Engineer: A tryptophan lies on a strand of our target, a NIPSNAP protein from Micromonosporaceae, with arginines nearby. An 87-residue helical minibinder covers it.

The target is MIAEFRTYRCAAADLDRLAARLHAAAVPVLTDLGAEVLGPWNRIRPEGGELRYVVHWRDAAHQEQGWLEFARDRRWIEARRSPIAITIDRDVWSV

The starting binder is MKVEDLTFEDVEFLFEVFDKLDNDEELSEEEAKKFIELARVLGGALQDALQIYDNIKAMGKKYEDLSDEDKESLLQTFKYLAKLNKQ

Predicted structure:
């Protein structure tokens, strides 16, 4: 099993829209690809909006293929038409 | 793990993970596994747990600074919120 912890940072004003996009588009796509999504958890910090979640994959091959298919999924492509400036940090563990 | 199985040690551990994430510290494999289990149990209540952690930290306190009564109250609060979010 692979645990992928992801941290998104954005402007505070964008956090609600980012969280809504994750819930409405990203989580359903990832779930259909066979991943488990835990979270998200979000808060407003002095430096801006912060959103964290975990994607749980069967193995590294599933993770690699999953993100390739995610990037091409129509639902995600449509959601990204309204861009949000984000920075992404990720940490990956074998679990 | 079920909501009823949550312990004082689980709450302490959750706060330790929040601290590590805030300080860009790495989790061990065992810590990541345990956090995943707690996240499943808490569900949406994990958001509430993070807010409570932030409030305690803002007062300059750590979990270990809490009285036994406060630790008990906190555990029961997390159990309640976890059950509420699963209905």
């Amino acid at each position: 099993m692979i645990a992928e912890f992801r941290t998104y940072r954005c402007a505070a004003a964008d956090l609600d829209r980012l969280a809504a996009r994750l819930h409405a588009a990203a989580v359903p796509v990832l779930t259909d690809l066979g991943a488990e999504v835990l979270g998200p958890w979000n808060r407003i910090r002095p430096e801006g909006g912060e959103l964290r979640y975990v994607v749980h994959w069967r193995d590294a091959a599933h993770q690699e293929q999953g993100w390739l298919e995610f990037a091409r999924d129509r639902r995600w492509i449509e959601a990204r038409r309204s861009p949000i400036a984000i920075t992404i940090d990720r940490d990956v563990w074998s679990v | 793990m079920k909501v009823e199985d949550l312990t004082f040690e689980d709450v302490e551990f959750l706060f330790e993970v929040f601290d590590k994430l805030d300080n860009d510290e790495e989790l061990s494999e065992e810590e990541a596994k345990k956090f995943i289990e707690l996240a499943r149990v808490l569900g949406g209540a994990l958001q509430d747990a993070l807010q409570i952690y932030d409030n305690i930290k803002a007062m300059g306190k750590k979990y270990e600074d809490l009285s036994d009564e406060d630790k008990e109250s906190l555990l029961q609060t997390f159990k309640y919120l976890a059950k509420l979010n699963k209905q």

Analyst: That is the target's Trp41. Every structure and outcome here is computed, with no experiment behind it. Each step alters the incumbent, the best binder so far.

Engineer: What about tryptophan in place of the binder's Arg40 and leucine in place of Tyr53?

Analyst: The pair is disfavored by the calculation. Tryptophan packs against the target's Glu36, Leu38 and His56, but gives up arginine's salt bridge to Glu36 and hydrogen bond to His56. Tyr53 only grazed the target, so the lost polar contacts seem the likelier cause.

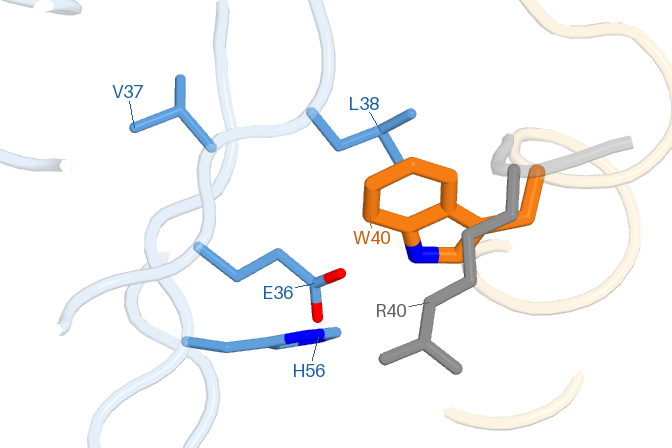
Tryptophan in place of Arg40 near target Glu36, Leu38 and His56, with the old side chain gray, the new orange and the target blue. Dashes in these pictures mark polar contacts in a single prediction; the text counts only contacts that most of the models share.

Engineer: Phenylalanine in place of Leu21, on the first helix?

Analyst: This is expected to be a stronger binder, and becomes the incumbent. Phenylalanine keeps leucine's packing and backbone hydrogen bond with the target's Arg52 and also reaches Trp41. The larger ring probably fills space beside that tryptophan.

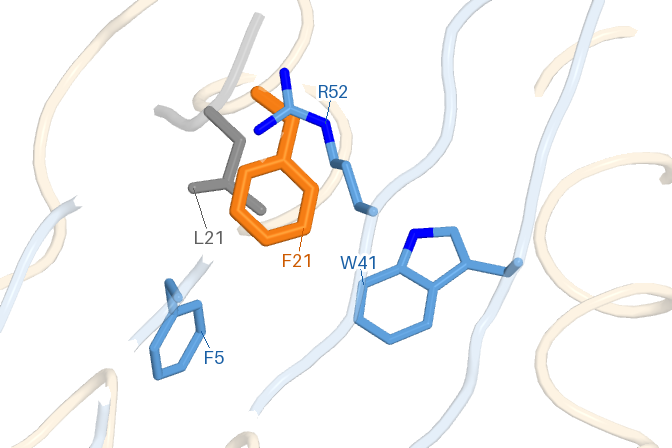
Phenylalanine in place of Leu21, with target Phe5, Trp41 and Arg52.

Engineer: Valine in place of Ile36 and lysine in place of Arg40, both on the second helix?

Analyst: They are predicted to destabilize the complex. The shorter valine still touches the target's Phe5 and Leu38 but loses Val54. Lysine preserves arginine's polar contacts, though perhaps with poorer geometry.

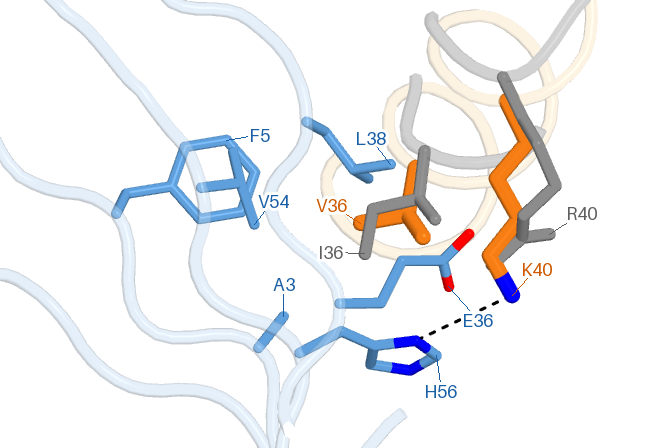
Valine in place of Ile36 and lysine in place of Arg40, with target Phe5, Glu36, Leu38, Val54 and His56.

Engineer: Tyrosine in place of Leu50, on the third helix?

Analyst: A weaker binder is expected. Tyrosine adds the target's Asn42 to leucine's contacts with Trp41 and Arg43. Elsewhere, binder Leu27 leaves target Trp93 and binder Ile36 leaves target Val54, which may outweigh the gain.

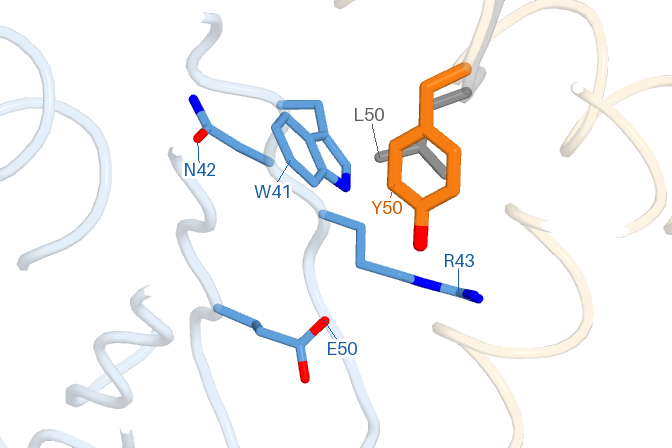
Tyrosine in place of Leu50, with target Trp41, Asn42 and Arg43.

Engineer: Valine in place of Glu29 and isoleucine in place of Phe35?

Analyst: The calculation strongly disfavors them. Valine touches the target's Trp93 as glutamate did. Phe35 spanned the target's Phe5 and Trp41, whereas isoleucine reaches only Phe5, so I suspect the missing ring.

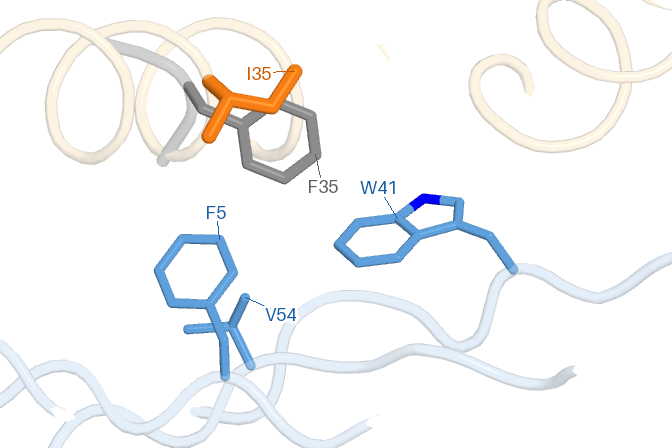
Isoleucine in place of Phe35, with target Phe5 and Trp41.

Engineer: Tyrosine in place of Arg40?

Analyst: That is predicted to destabilize the complex greatly. Tyrosine hydrogen-bonds to the target's Glu36 and His56, but cannot form the salt bridge, and the binder's Leu27 and Ile36 lose packing. As a lone change, it suggests that a neutral ring cannot replace arginine here.

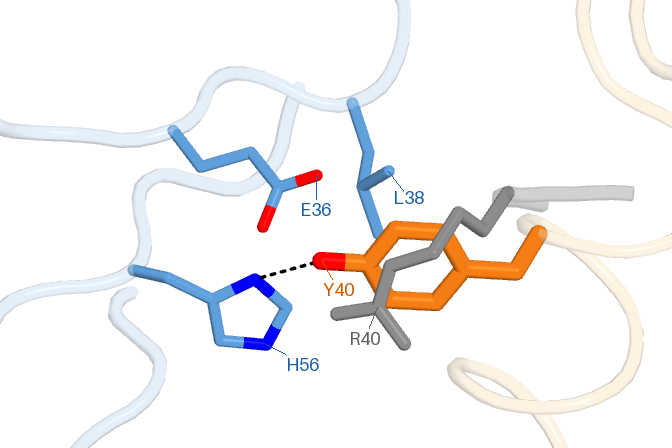
Tyrosine in place of Arg40, with target Glu36, Leu38 and His56.

Engineer: Lysine in place of Phe35 and serine in place of Asp54?

Analyst: Expect a far weaker binder, with no reliable placement on the target. Lysine would put a charge between the target's Phe5 and Trp41, and serine would forfeit the salt bridge to its Arg43. Either could hurt.

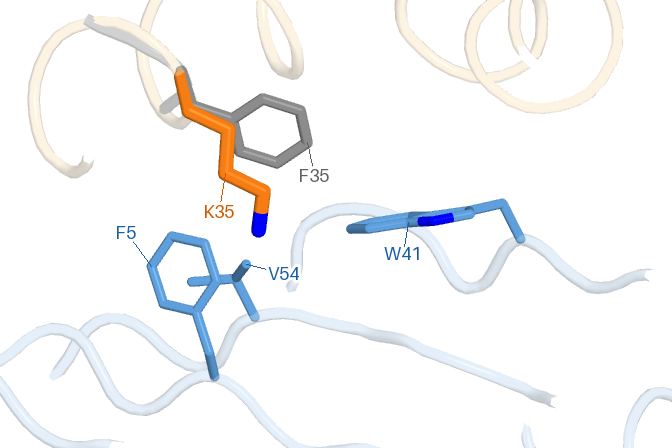
Lysine in place of Phe35, laid onto the incumbent's pose, with target Phe5 and Trp41.

Engineer: Isoleucine in place of Phe21, phenylalanine in place of Asp22, lysine in place of Arg40 and glycine in place of Asp54?

Analyst: These are heavily disfavored by the calculation, and the pose is uncertain. They remove a ring from the target's Trp41 and the aspartates paired with its Arg43 and Arg45. Glycine may also loosen the helix.

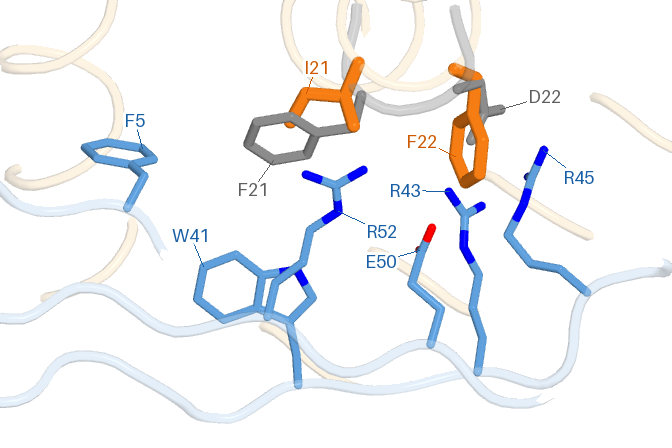
Isoleucine in place of Phe21 and phenylalanine in place of Asp22, laid onto the incumbent's pose, with target Trp41, Arg43, Arg45 and Arg52.

Engineer: Aspartate in place of Glu29 and tryptophan in place of Arg40?

Analyst: This step is predicted to destabilize the complex severely. Aspartate gains a hydrogen bond to the target's Trp93, but tryptophan again abandons the salt bridge to Glu36, and binder Ala39 loses target Leu38. Extra aromatic packing apparently does not compensate.

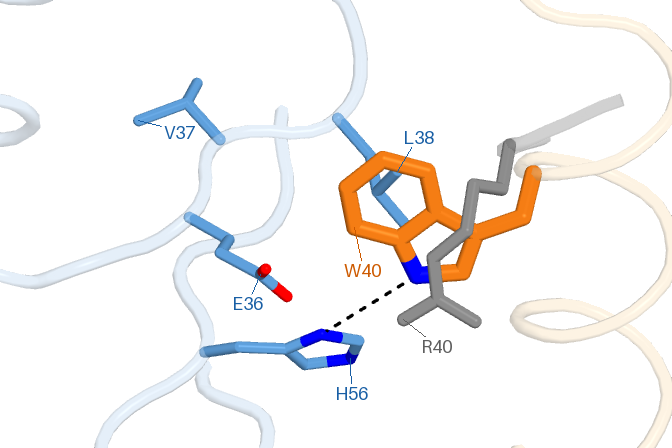
Tryptophan in place of Arg40, with target Glu36, Leu38 and His56.

Engineer: Tyrosine in place of Leu27, asparagine in place of Ser28, tyrosine in place of Lys33 and lysine in place of Ala39?

Analyst: A much weaker binder is expected, with no trustworthy pose. Leu27 lay against the target's Phe5 and Trp93, Lys33 against Val95 and Ala39 against Leu38, while Ser28 hardly made contact. Larger side chains may crowd this hydrophobic surface.

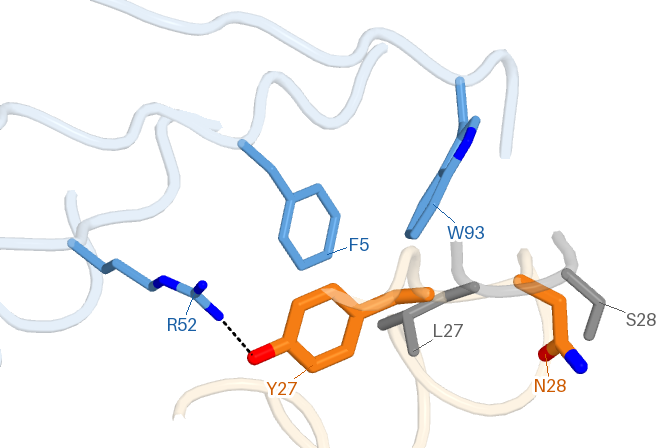
Tyrosine in place of Leu27 and asparagine in place of Ser28, with target Phe5, Arg52 and Trp93.

Engineer: Leucine in place of Glu29 and valine in place of Ala32?

Analyst: Together they are predicted to stabilize the complex, and both join the incumbent. Leucine keeps the target's Trp93 and adds Val95, while valine sits on Phe5 and Trp93 as alanine did. Modest nonpolar additions seem to suit this patch, although the binder's Leu27 and Ile36 shed some packing.

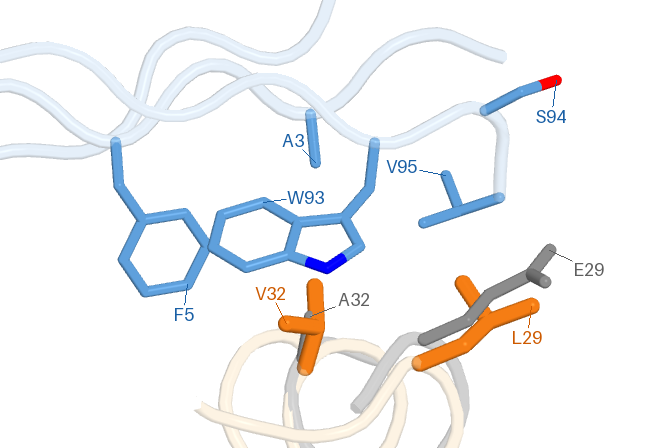
Leucine in place of Glu29 and valine in place of Ala32, with target Phe5, Trp93 and Val95.

Engineer: Serine in place of Thr7, methionine in place of Phe21, tyrosine in place of Val32 and lysine in place of Arg40?

Analyst: The calculation disfavors this set by a wide margin. Methionine loses the target's Trp41 and lysine loses His56, while position 7 stays off the interface. Tyrosine gains the target's Ala3, but its bulk may explain why binder Leu29 and Lys33 leave target Val95.

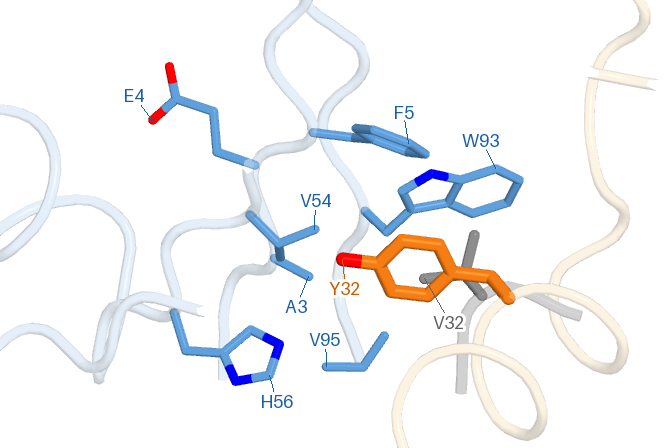
Tyrosine in place of Val32, with target Ala3, Phe5, Trp93 and Val95.

Engineer: Leucine in place of Phe8 and tyrosine in place of Leu50?

Analyst: Predicted stability is essentially unchanged, so the incumbent stays. Position 8 has no lasting target contact, and tyrosine again adds the target's Asn42. Binder Asp24 gains a salt bridge to target Arg52 as Asp22 loses one to Arg45, perhaps an even trade.

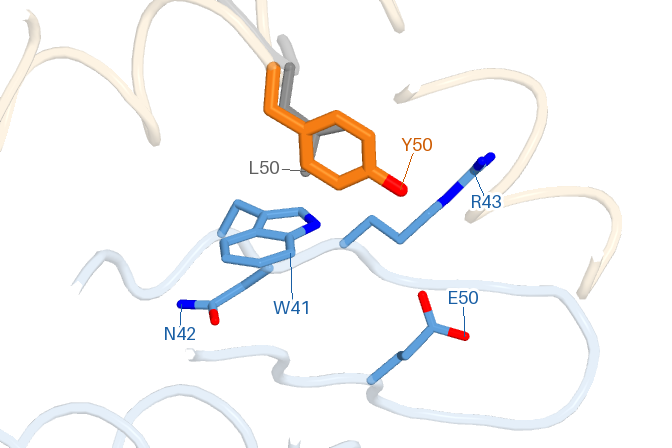
Tyrosine in place of Leu50, with target Trp41, Asn42 and Arg43.

Engineer: Leucine in place of Arg40 and methionine in place of Leu50?

Analyst: That should be a far weaker binder by prediction. Methionine retains the target's Trp41 and Arg43. The new leucine only packs on its Leu38, with no bond to Glu36 or His56, making that change the main suspect.

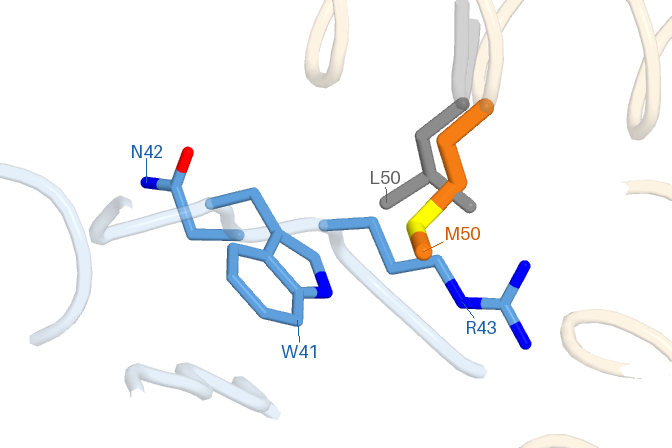
Methionine in place of Leu50, with target Trp41, Asn42 and Arg43.

Engineer: Tyrosine in place of Phe21, phenylalanine in place of Ile36, valine in place of Leu46 and methionine in place of Gln47?

Analyst: They are predicted to destabilize the complex sharply, leaving no dependable pose. Phe21, Leu46 and Gln47 all touched the target's Trp41, and methionine cannot copy glutamine's hydrogen bond to the Asn42 backbone. Phenylalanine might also crowd the target's Leu38.

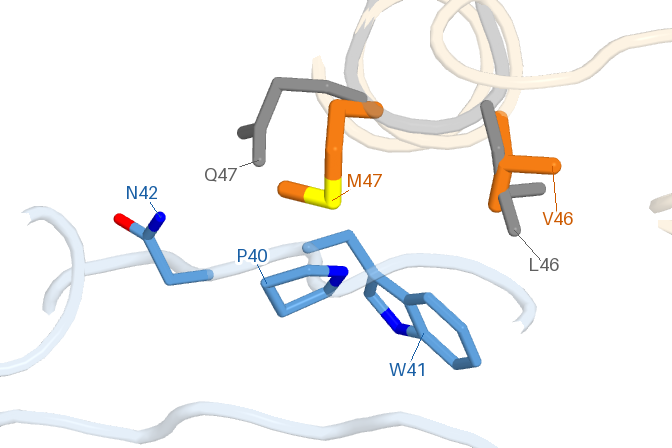
Valine in place of Leu46 and methionine in place of Gln47, laid onto the incumbent's pose, with target Pro40, Trp41 and Asn42.

Engineer: Tyrosine in place of Leu50 and valine in place of the binder's Ile56?

Analyst: The calculation has no real preference, and neither is kept. Tyrosine reaches the target's Asn42, with the same exchange of salt bridges as before. Binder position 56 makes no steady contact either way.

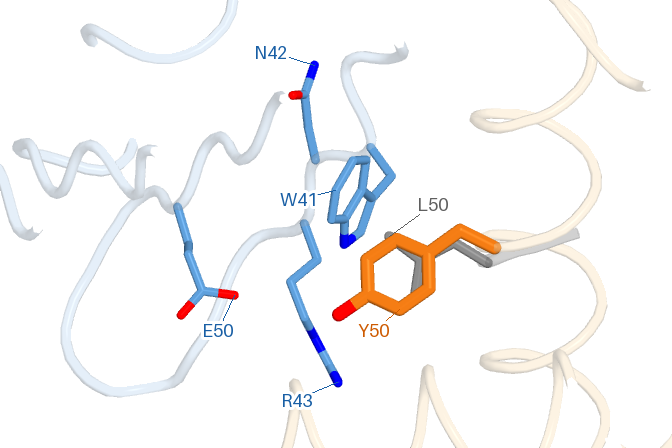
Tyrosine in place of Leu50, with target Trp41, Asn42 and Arg43.

Engineer: Asparagine in place of Glu16, lysine in place of Glu26, tyrosine in place of Leu50 and arginine in place of Lys83?

Analyst: This combination is favored by the calculation and becomes the incumbent. Lysine forms a salt bridge with the target's Asp91, where glutamate had no steady contact. Tyrosine behaves as before, and positions 16 and 83 stay clear of the target. The new charge pair is a plausible cause, though no step isolates it.

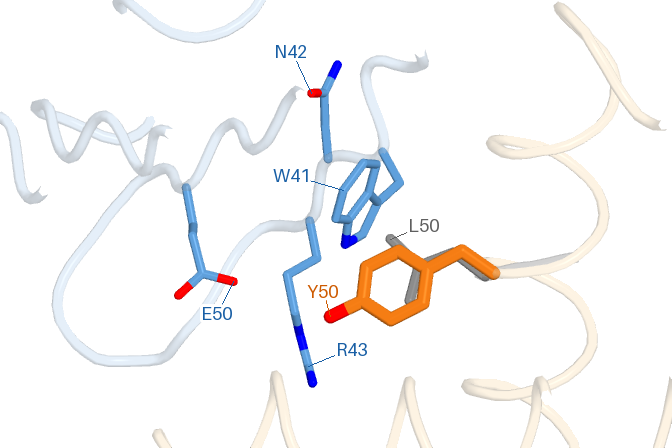
Tyrosine in place of Leu50, with target Trp41, Asn42 and Arg43.

Engineer: Tyrosine in place of Asp22, phenylalanine in place of Leu29, valine in place of Ile36 and tryptophan in place of Gln47?

Analyst: A far weaker binder is expected, and its position is unresolved. Asp22's salt bridge to target Arg43 and Gln47's hydrogen bond to target Asn42 would go. The other changes alter packing on the target's Val95 and Leu38, so blame cannot be assigned.

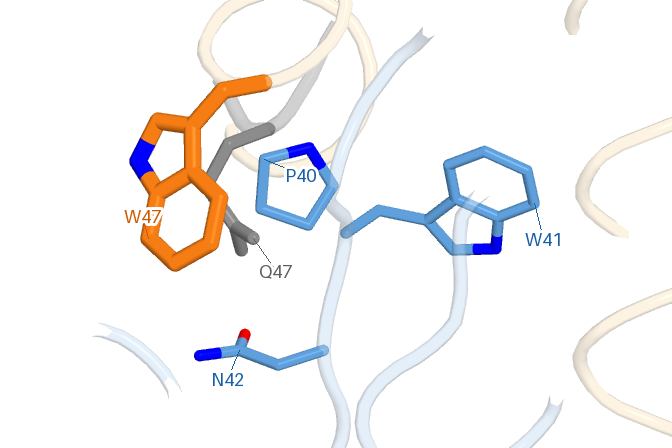
Tryptophan in place of Gln47, with target Pro40, Trp41 and Asn42.

Engineer: Which design comes out best?

Analyst: The one carrying Asn16, Phe21, Lys26, Leu29, Val32, Tyr50 and Arg83. It is expected to be a far stronger binder than the start, with a confidently modelled interface.

Its sequence is MKVEDLTFEDVEFLFNVFDKFDNDEKLSLEEVKKFIELARVLGGALQDAYQIYDNIKAMGKKYEDLSDEDKESLLQTFKYLARLNKQ

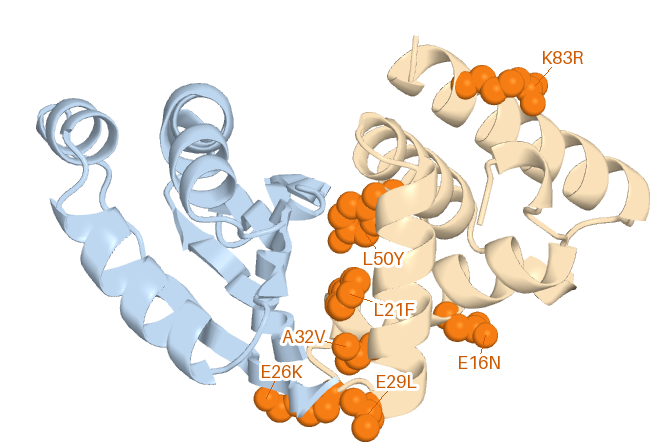
The final complex, with the target pale blue, the binder pale orange and the changed side chains as orange spheres.

Engineer: So what does this target want?

Analyst: The predictions favor enclosing its Trp41 with the binder's Phe21, Phe35, Leu46 and Gln47, the last also bonding to the target's Asn42 backbone. The target's Phe5, Leu38, Trp93 and Val95 suit moderate nonpolar side chains at binder positions 27, 29, 32 and 36, and a small one at 39. Tyrosine at 50 is tolerated in some backgrounds, with no benefit shown alone.

Around that core, they favor complementary charges: binder Arg40 against target Glu36, Asp22 and Asp54 against Arg43, and probably Lys26 against Asp91. They argue against replacing Arg40, even with lysine, removing the rings at 21 and 35, or forcing bulk or charge into the hydrophobic patch, though most of those warnings rest on combined changes.